A methionine in a loop of the target, a DUF6894 domain-containing protein from Sphingomonas, lay among the aromatic side chains of a nanobody (VHH) designed against it.

Target sequence: MGAAHNRDDPDQARERRTCAFDYRFMRLYLLALFDQSGRIVDHRRLQAASVSLALAHANRRLCSLLKRAGRSRIDPRGRMDVLDENGMPVARVHCRDVLHSMS

Starting nanobody: QVQLQESGGGLVQPGGSLRLSCAASGFTISDYIMYWVRQAPEKGLEWVSTIIGSGSLKYYKDSVKGRFTVSRDNAKNTLYLQMNSLKPEDAAQYYCAKQGPGGFFGEDAFGSRGQGTQVTVSS

Structure prediction before any mutation:
């Protein structure tokens, strides 16, 4: 499904006649890594079409961080939160769940 | 041991300004996500502002953008909310809050908070 554009554009109107609209506008998320006490260890911006896609990215990133940074840098009792455009948590991945799935 | 104490509220005319303070103890404020929330009489808690990291990321409820500014002083371990162009609808008990381990999108999203400080806007 392709990216959508403004519905008032004549070229987009023609494309609607030939295929189904299948687009999401991108939203800005923040991925924030926390230790057990809730201290922020790391954060980065992420654009994704949905919370579900942002969460999938968070899971992959946390898995990658746990493999590379290893045992001494990441609190295994911590978590990665997906924060929305207001800085509010909308999804969460616990380090323990990722570690369990890797074993 | 985590303690938050809000201050700086008061009575102000429409269009006036107030600066709220939130003194924190028991934790280093720059290590956590911090919020300002407010509660008007007989209403639920309403999110106002978020500050993340060293203070470079700041977020505001649409109705206060351009009028309110969140900031902090790490040396004093204190969070601030500068409120300008105050309106009657801004009248509320204001709280600062530290992100806690609470519910995903529920009641504990804001974790620990102080006792609040009252802002009253009247002619």
């Amino acid at each position: 499904m392709g990216a959508a554009h403004n519905r008032d554009d004549p070229d987009q109107a023609r494309e609607r006649r030939t295929c189904a609209f299948d687009y999401r506008f991108m939203r800005l998320y923040l991925l924030a890594l926390f230790d057990q006490s809730g201290r922020i260890v790391d954060h980065r911006r992420l654009q994704a079409a949905s919370v579900s896609l942002a969460l999938a990215h968070a899971n992959r990133r946390l898995c990658s961080l746990l493999k590379r940074a290893g045992r001494s840098r990441i609190d295994p009792r911590g978590r990665m939160d997906v924060l929305d455009e207001n800085g509010m948590p909308v999804a969460r991945v616990h380090c323990r769940d990722v570690l369990h799935s890797m074993s | 041991q985590v303690q938050l104490q809000e201050s700086g509220g008061g009575l102000v005319q429409p269009g006036g300004s107030l600066r709220l303070s939130c003194a924190a103890s028991g934790f280093t404020i720059s290590d956590y996500i911090m919020y300002w929330v407010r509660q008007a009489p007989e209403k639920g808690l309403e999110w106002v502002s978020t500050i993340i990291g060293s203070g470079s990321l700041k977020y505001y409820k649409d109705s206060v953008k351009g009028r309110f500014t969140v900031s902090r002083d790490n040396a004093k371990n204190t969070l601030y909310l500068q409120m300008n162009s105050l309106k009657p609808e801004d009248a509320a008990q204001y709280y600062c809050a530290k992100q806690g381990p609470g519910g995903f999108f529920g009641e504990d999203a804001f974790g620990s908070r102080g006792q609040g400080t009252q802002v009253t806007v009247s002619s």

All structures and binding outcomes described here came from computation, and none was measured. Each round was compared with the parent sequence, the best design up to that point. Residues are numbered sequentially along each chain, not by an antibody scheme.

## Round 1: Q99->T

Q99, in the nanobody's CDR3, only grazed target residues F34, R79, D81, L83 and P89. Substituting threonine left the prediction essentially unchanged, and the parent sequence was kept. T99 formed a hydrogen bond to the backbone of target G38, which apparently did no more than replace the glancing contacts.

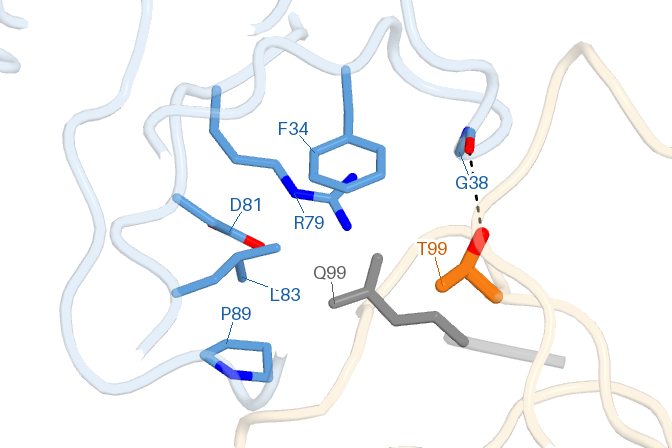
Q99->T, with the old side chain in gray, the new one in orange, and target F34, G38, R79, D81, L83 and P89 in blue. In every panel, a dashed line is a polar contact in that particular model; the text counts only contacts that most of the models share.

## Round 2: Q99->T/G100->L/F104->K

The same threonine was combined with substitutions at G100, which brushed target R79, and F104, which brushed P89 and R92. The variant came out level with the parent sequence and was set aside. T99 again bonded to G38, while L100 and K104 remained marginal. A backbone hydrogen bond to target R92 shifted from binder G102 to G103, and F105 reached target A91, without evident net benefit.

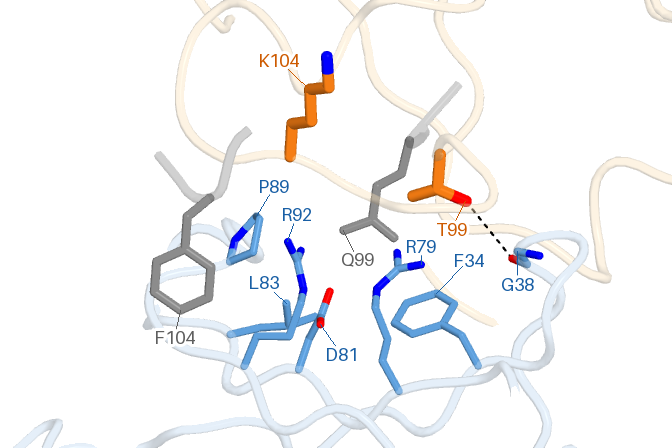
Q99->T and F104->K near target F34, G38, R79, D81, L83, P89 and R92.

## Round 3: T50->Y

T50 in CDR2 hydrogen-bonded to the backbone of target N86 and rested against G87. With tyrosine, the modelled interface was about as good as before, so threonine stayed. Y50 bonded to the G87 backbone instead, and the contacts of binder W47, I52, L57 and Y59 shifted. One hydroxyl group may have stood in for the other.

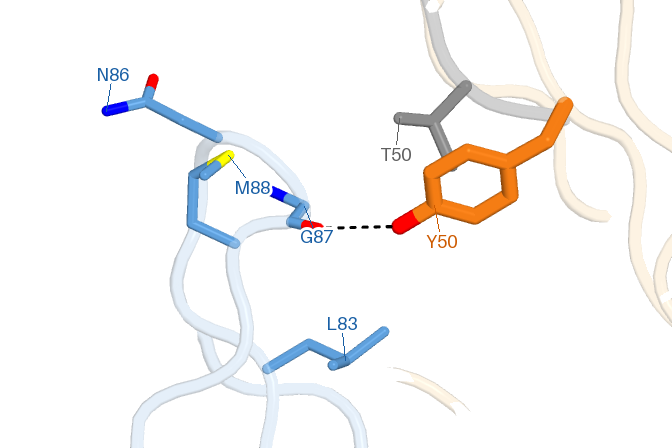
T50->Y beside target L83, N86, G87 and M88.

## Round 4: D31->Y

D31 in CDR1 lay against target R39, formed a salt bridge with it, and shared a main-chain hydrogen bond with I40. Tyrosine was predicted to destabilize the complex and was rejected. The variant could not be placed reliably, but a bulky ring was probably a poor replacement for the arginine's compact polar partner.

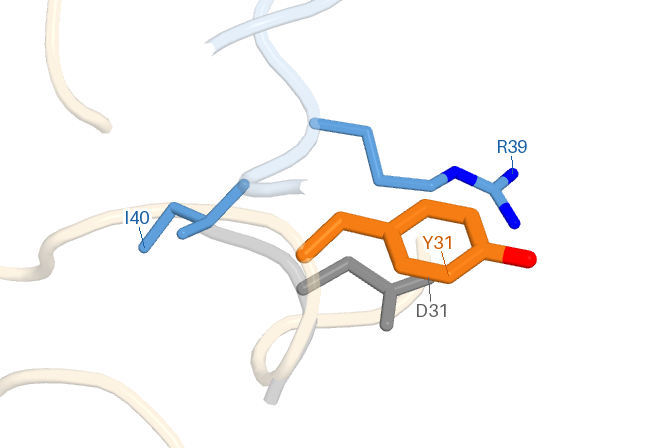
D31->Y, laid onto the parent's pose, with target R39 and I40.

## Round 5: Q99->D

Aspartate replaced the glutamine that lightly touched target F34, R79, D81, L83 and P89. This design came out behind in the prediction, and Q99 remained. No dependable binding geometry emerged. Since neutral threonine had been tolerated, repulsion between the new carboxylate and target D81 was a plausible cause.

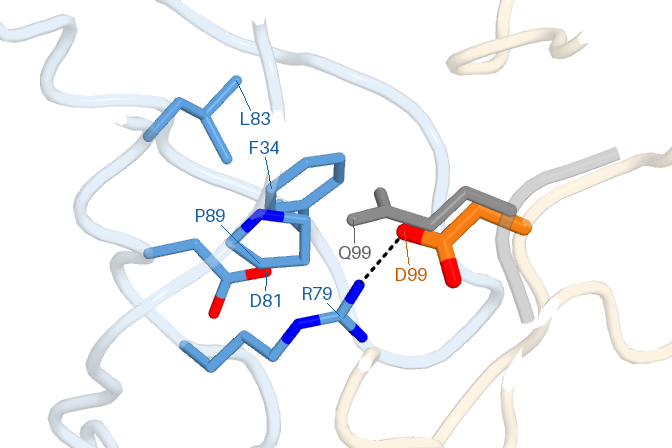
Q99->D among target F34, R79, D81, L83 and P89.

## Round 6: D31->V/I52->N/L57->T

This round altered D31, the partner of target R39, along with I52 and L57 in CDR2, both in contact with target L30. The modelled interaction got far weaker, and all three substitutions were discarded. No trustworthy pose was obtained. Losing the salt bridge or the hydrophobic cover over L30 could have been responsible, but this round could not separate the two.

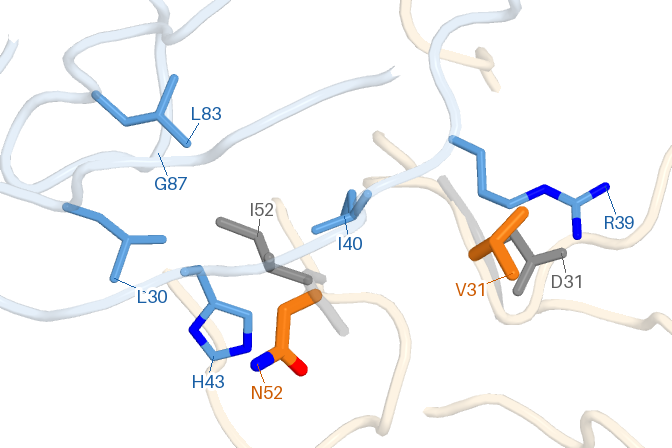
D31->V and I52->N, laid onto the parent's pose, with target L30, R39, I40, H43, L83 and G87.

## Round 7: I52->N

Here asparagine alone replaced the isoleucine next to target L30. The variant was far inferior by the score and was dropped. Its placement was uncertain, but a polar amide was presumably ill suited to this nonpolar patch. I52->N could therefore have accounted for the large loss in round 6, leaving the effects of its companions unknown.

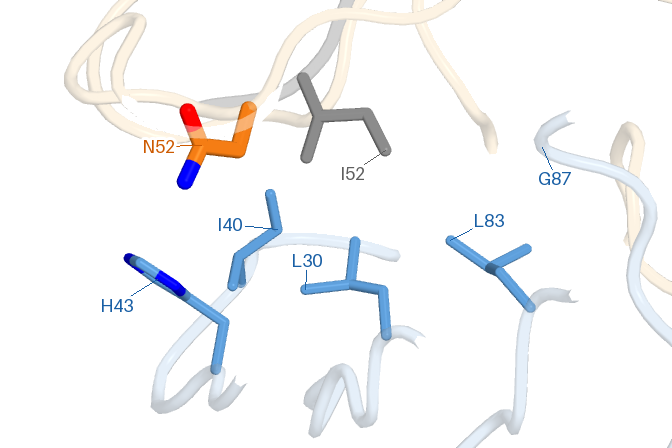
I52->N with target L30, I40, H43, L83 and G87.

## Round 8: Y35->F

Y35 in CDR1 lay against target M88 and hydrogen-bonded to the backbone of G87. When phenylalanine took its place, the modelled interface deteriorated, so tyrosine was retained. The variant had no reliable pose. Because the two side chains differ only by a hydroxyl group, the bond to G87 was the likely loss.

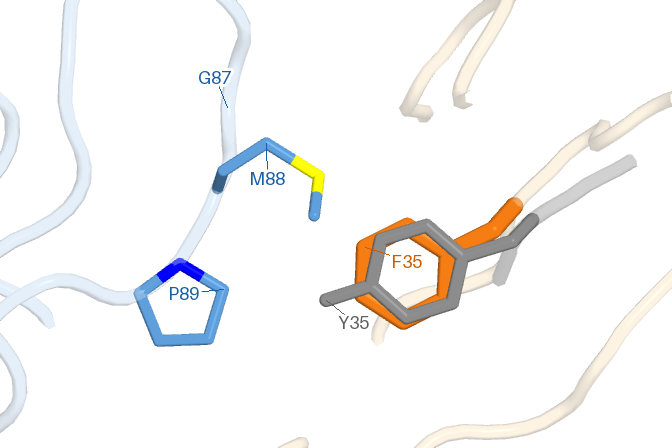
Y35->F beside target G87, M88 and P89.

## Round 9: S54->D/Y59->N/F105->Y

In CDR2, S54 had no consistent partner, and Y59 lay across target E85, N86 and G87. In CDR3, F105 contacted target P89 and V90. Together, the three substitutions were predicted to stabilize the complex, and the variant became the parent sequence.

D54 hydrogen-bonded to target H43, N59 bonded to N86 and the backbone of E85, and Y105 settled against M88 and V90. Binder G103 gained a backbone bond to target R92, while L57 lost contact with target L30. The added hydrogen bonds may explain the gain, although no single substitution could be credited.

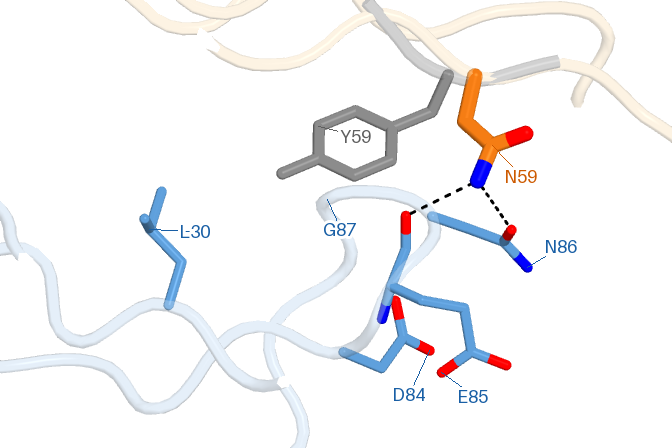
Y59->N with target L30, D84, E85, N86 and G87.

## Round 10: F104->Y

In the new parent sequence, F104 lay along target P89, V90, A91 and R92. Adding a hydroxyl group to its ring made the modelled interaction weaker, and the change was not kept. Y104 retained only a faint contact with R92, which suggested that the hydroxyl could not be accommodated where the phenyl ring had sat.

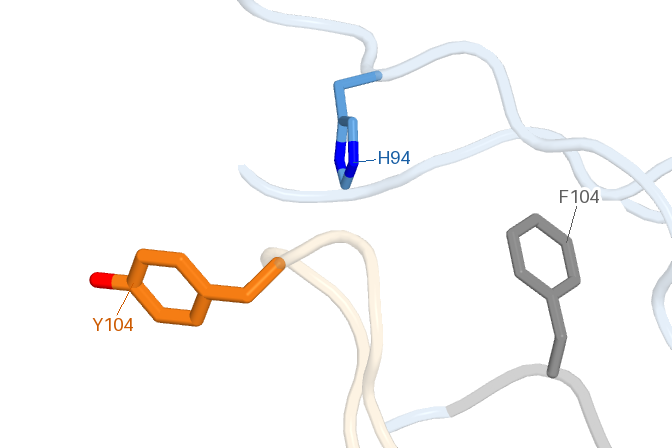
F104->Y, with the old binder laid onto the new pose, near target H94.

## Round 11: I52->V

I52, still against target L30, was shortened by one carbon to valine. The design came out behind in the prediction, and isoleucine stayed. V52 contacted target H43 instead, and framework residue W47 gained a bond to the backbone of target N86. Taken with round 7, this implied that position 52 needed both hydrophobic character and sufficient bulk.

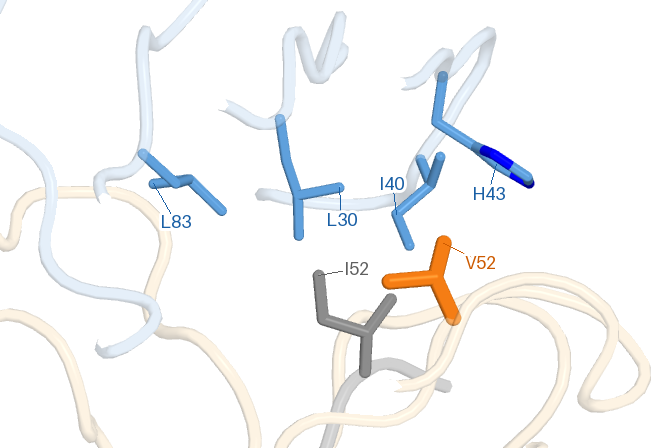
I52->V among target L30, I40, H43 and L83.

## Round 12: Y35->T

Threonine replaced the tyrosine that touched target M88 and bonded to the G87 backbone. The substitution was predicted to destabilize the complex greatly and was rejected. No credible pose resulted. Threonine has a hydroxyl group, but was probably too short to deliver it to G87 or to cover the methionine.

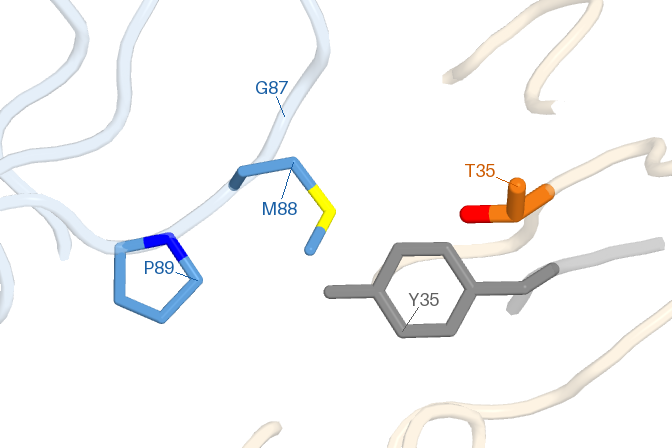
Y35->T beside target G87, M88 and P89.

## Round 13: L57->Y

L57 in CDR2 now only skimmed target E85, N86 and G87. With tyrosine there, the modelled interface improved, and the substitution was carried forward. The ring lay against target L28, L30 and R45, and Y57 hydrogen-bonded to the backbone of E85. Nearby, binder I52 moved from target L30 to H43, S56 bonded to H43, and T50 lost its contact with G87. Tyrosine seemed to fill underused space, linking a largely nonpolar strand surface with the polar edge of the loop.

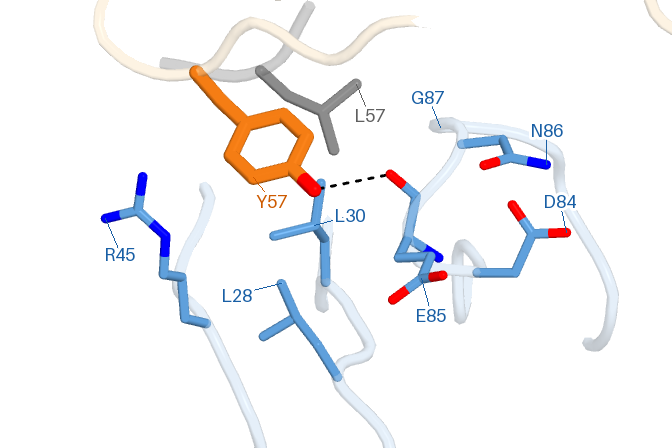
L57->Y with target L28, L30, R45 and the stretch from D84 to G87.

## Round 14: A109->L

A109 in CDR3 touched target P89. The leucine variant came out ahead in the prediction and became the parent sequence. L109 reached both M88 and P89, and binder Q99 gained a hydrogen bond to target R79, although S56 lost its bond to H43 and Y105 lost its hold on V90. Fuller burial of the methionine probably outweighed those losses.

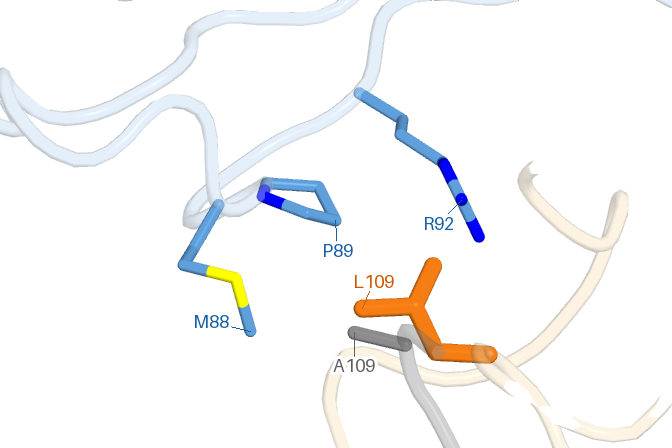
A109->L near target M88, P89 and R92.

## Round 15: F110->M

F110, another CDR3 neighbor of target M88, was changed to methionine. The modelled interface deteriorated sharply, so phenylalanine was kept. M110 made no lasting contact with the target, and the bond from binder Q99 to R79 disappeared. Hydrophobicity alone appeared insufficient, and the rigid ring may have both enclosed M88 and supported CDR3.

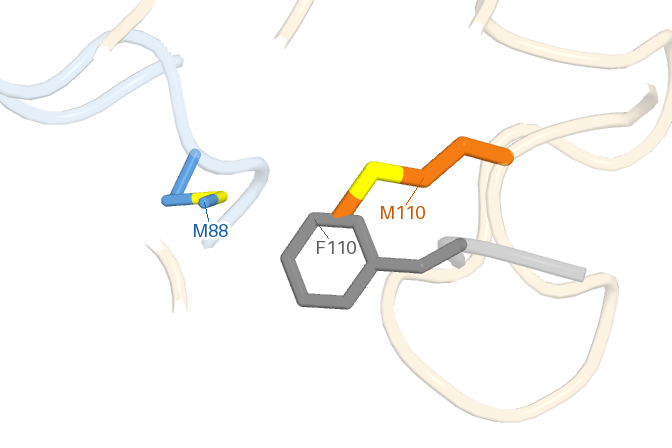
F110->M beside target M88.

## Round 16: D31->Q

Glutamine replaced the aspartate that formed the salt bridge to target R39. The predicted stability hardly moved, and D31 was retained. Q31 still lay against R39, hydrogen-bonded to it and preserved the main-chain bond to I40, although binder Q99 lost its bond to target R79. In contrast to tyrosine, a neutral amide thus seemed an adequate substitute for the charge.

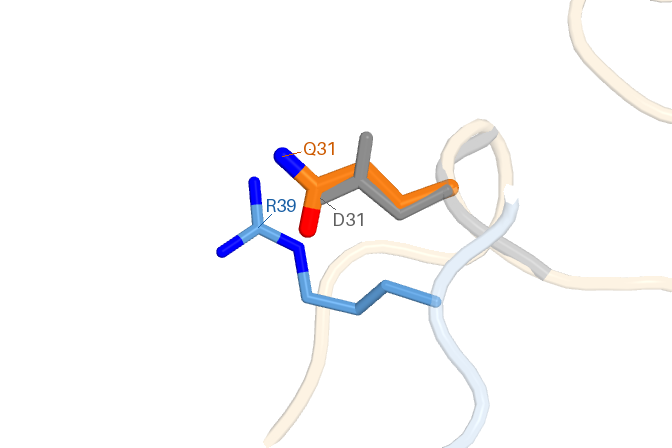
D31->Q beside target R39.

## Round 17: T50->L

T50, hydrogen-bonded to the backbone of target N86, was exchanged for leucine. The result was far inferior by the score and was discarded. L50 touched N86 and G87 but made no hydrogen bond. Binder Y57, Q99 and L109 lost contacts with target E85, R79 and M88 respectively, while D54, G100 and P101 gained others with H43, R79 and S37. The larger tyrosine had been tolerated in an earlier parent sequence, so an unsatisfied backbone group was a likelier cause than size alone.

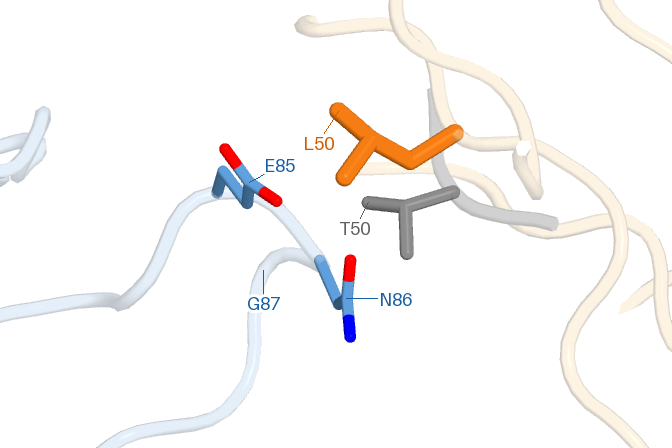
T50->L with target E85, N86 and G87.

## Round 18: I33->L

I33 in CDR1 rested on target F34 and I40. Its isomer leucine came out about even in the prediction and was not adopted. L33 turned to target L83, while binder Q99 bonded to target D81 and the G100 backbone to R92. One set of hydrophobic contacts had apparently been traded for a comparable one.

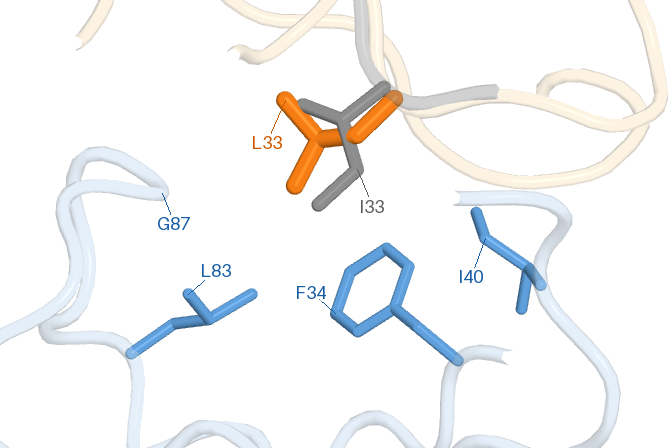
I33->L among target F34, I40, L83 and G87.

## The resulting design

The best design was that of round 14, which carried S54->D/L57->Y/Y59->N/F105->Y/A109->L. It came out far ahead of the starting nanobody in the prediction, with a confidently modelled interface.

Final sequence: QVQLQESGGGLVQPGGSLRLSCAASGFTISDYIMYWVRQAPEKGLEWVSTIIGDGSYKNYKDSVKGRFTVSRDNAKNTLYLQMNSLKPEDAAQYYCAKQGPGGFYGEDLFGSRGQGTQVTVSS

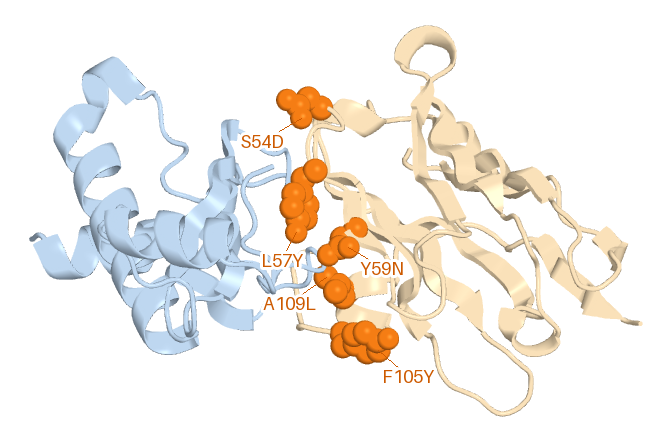
The whole final complex, with the target in pale blue, the binder in pale orange, and the side chains that differ from the start as orange spheres.

The predictions favored a binder that engaged the target's E85 to P89 loop in two ways. Aromatic and hydrophobic side chains, namely Y35, W47, Y105, L109 and F110, surrounded target M88. Polar groups on Y35, T50, Y57 and N59 meanwhile satisfied the loop's backbone, with tyrosine at 35 and 57 supplying both a ring and a hydrogen bond. N59 and Y105, like D54, were supported only as part of a joint substitution.

Around that loop, the predictions favored isoleucine at binder position 52 near target L30 and H43, and phenylalanine at 104 along target P89 to R92. Position 31 accepted aspartate or glutamine opposite target R39, position 33 isoleucine or leucine, and position 99 glutamine or threonine. They disfavored removing the hydroxyl at 35 or 50, losing the ring at 35 or 110, and making 52 smaller or polar, as well as tyrosine at 31 or 104 and aspartate at 99.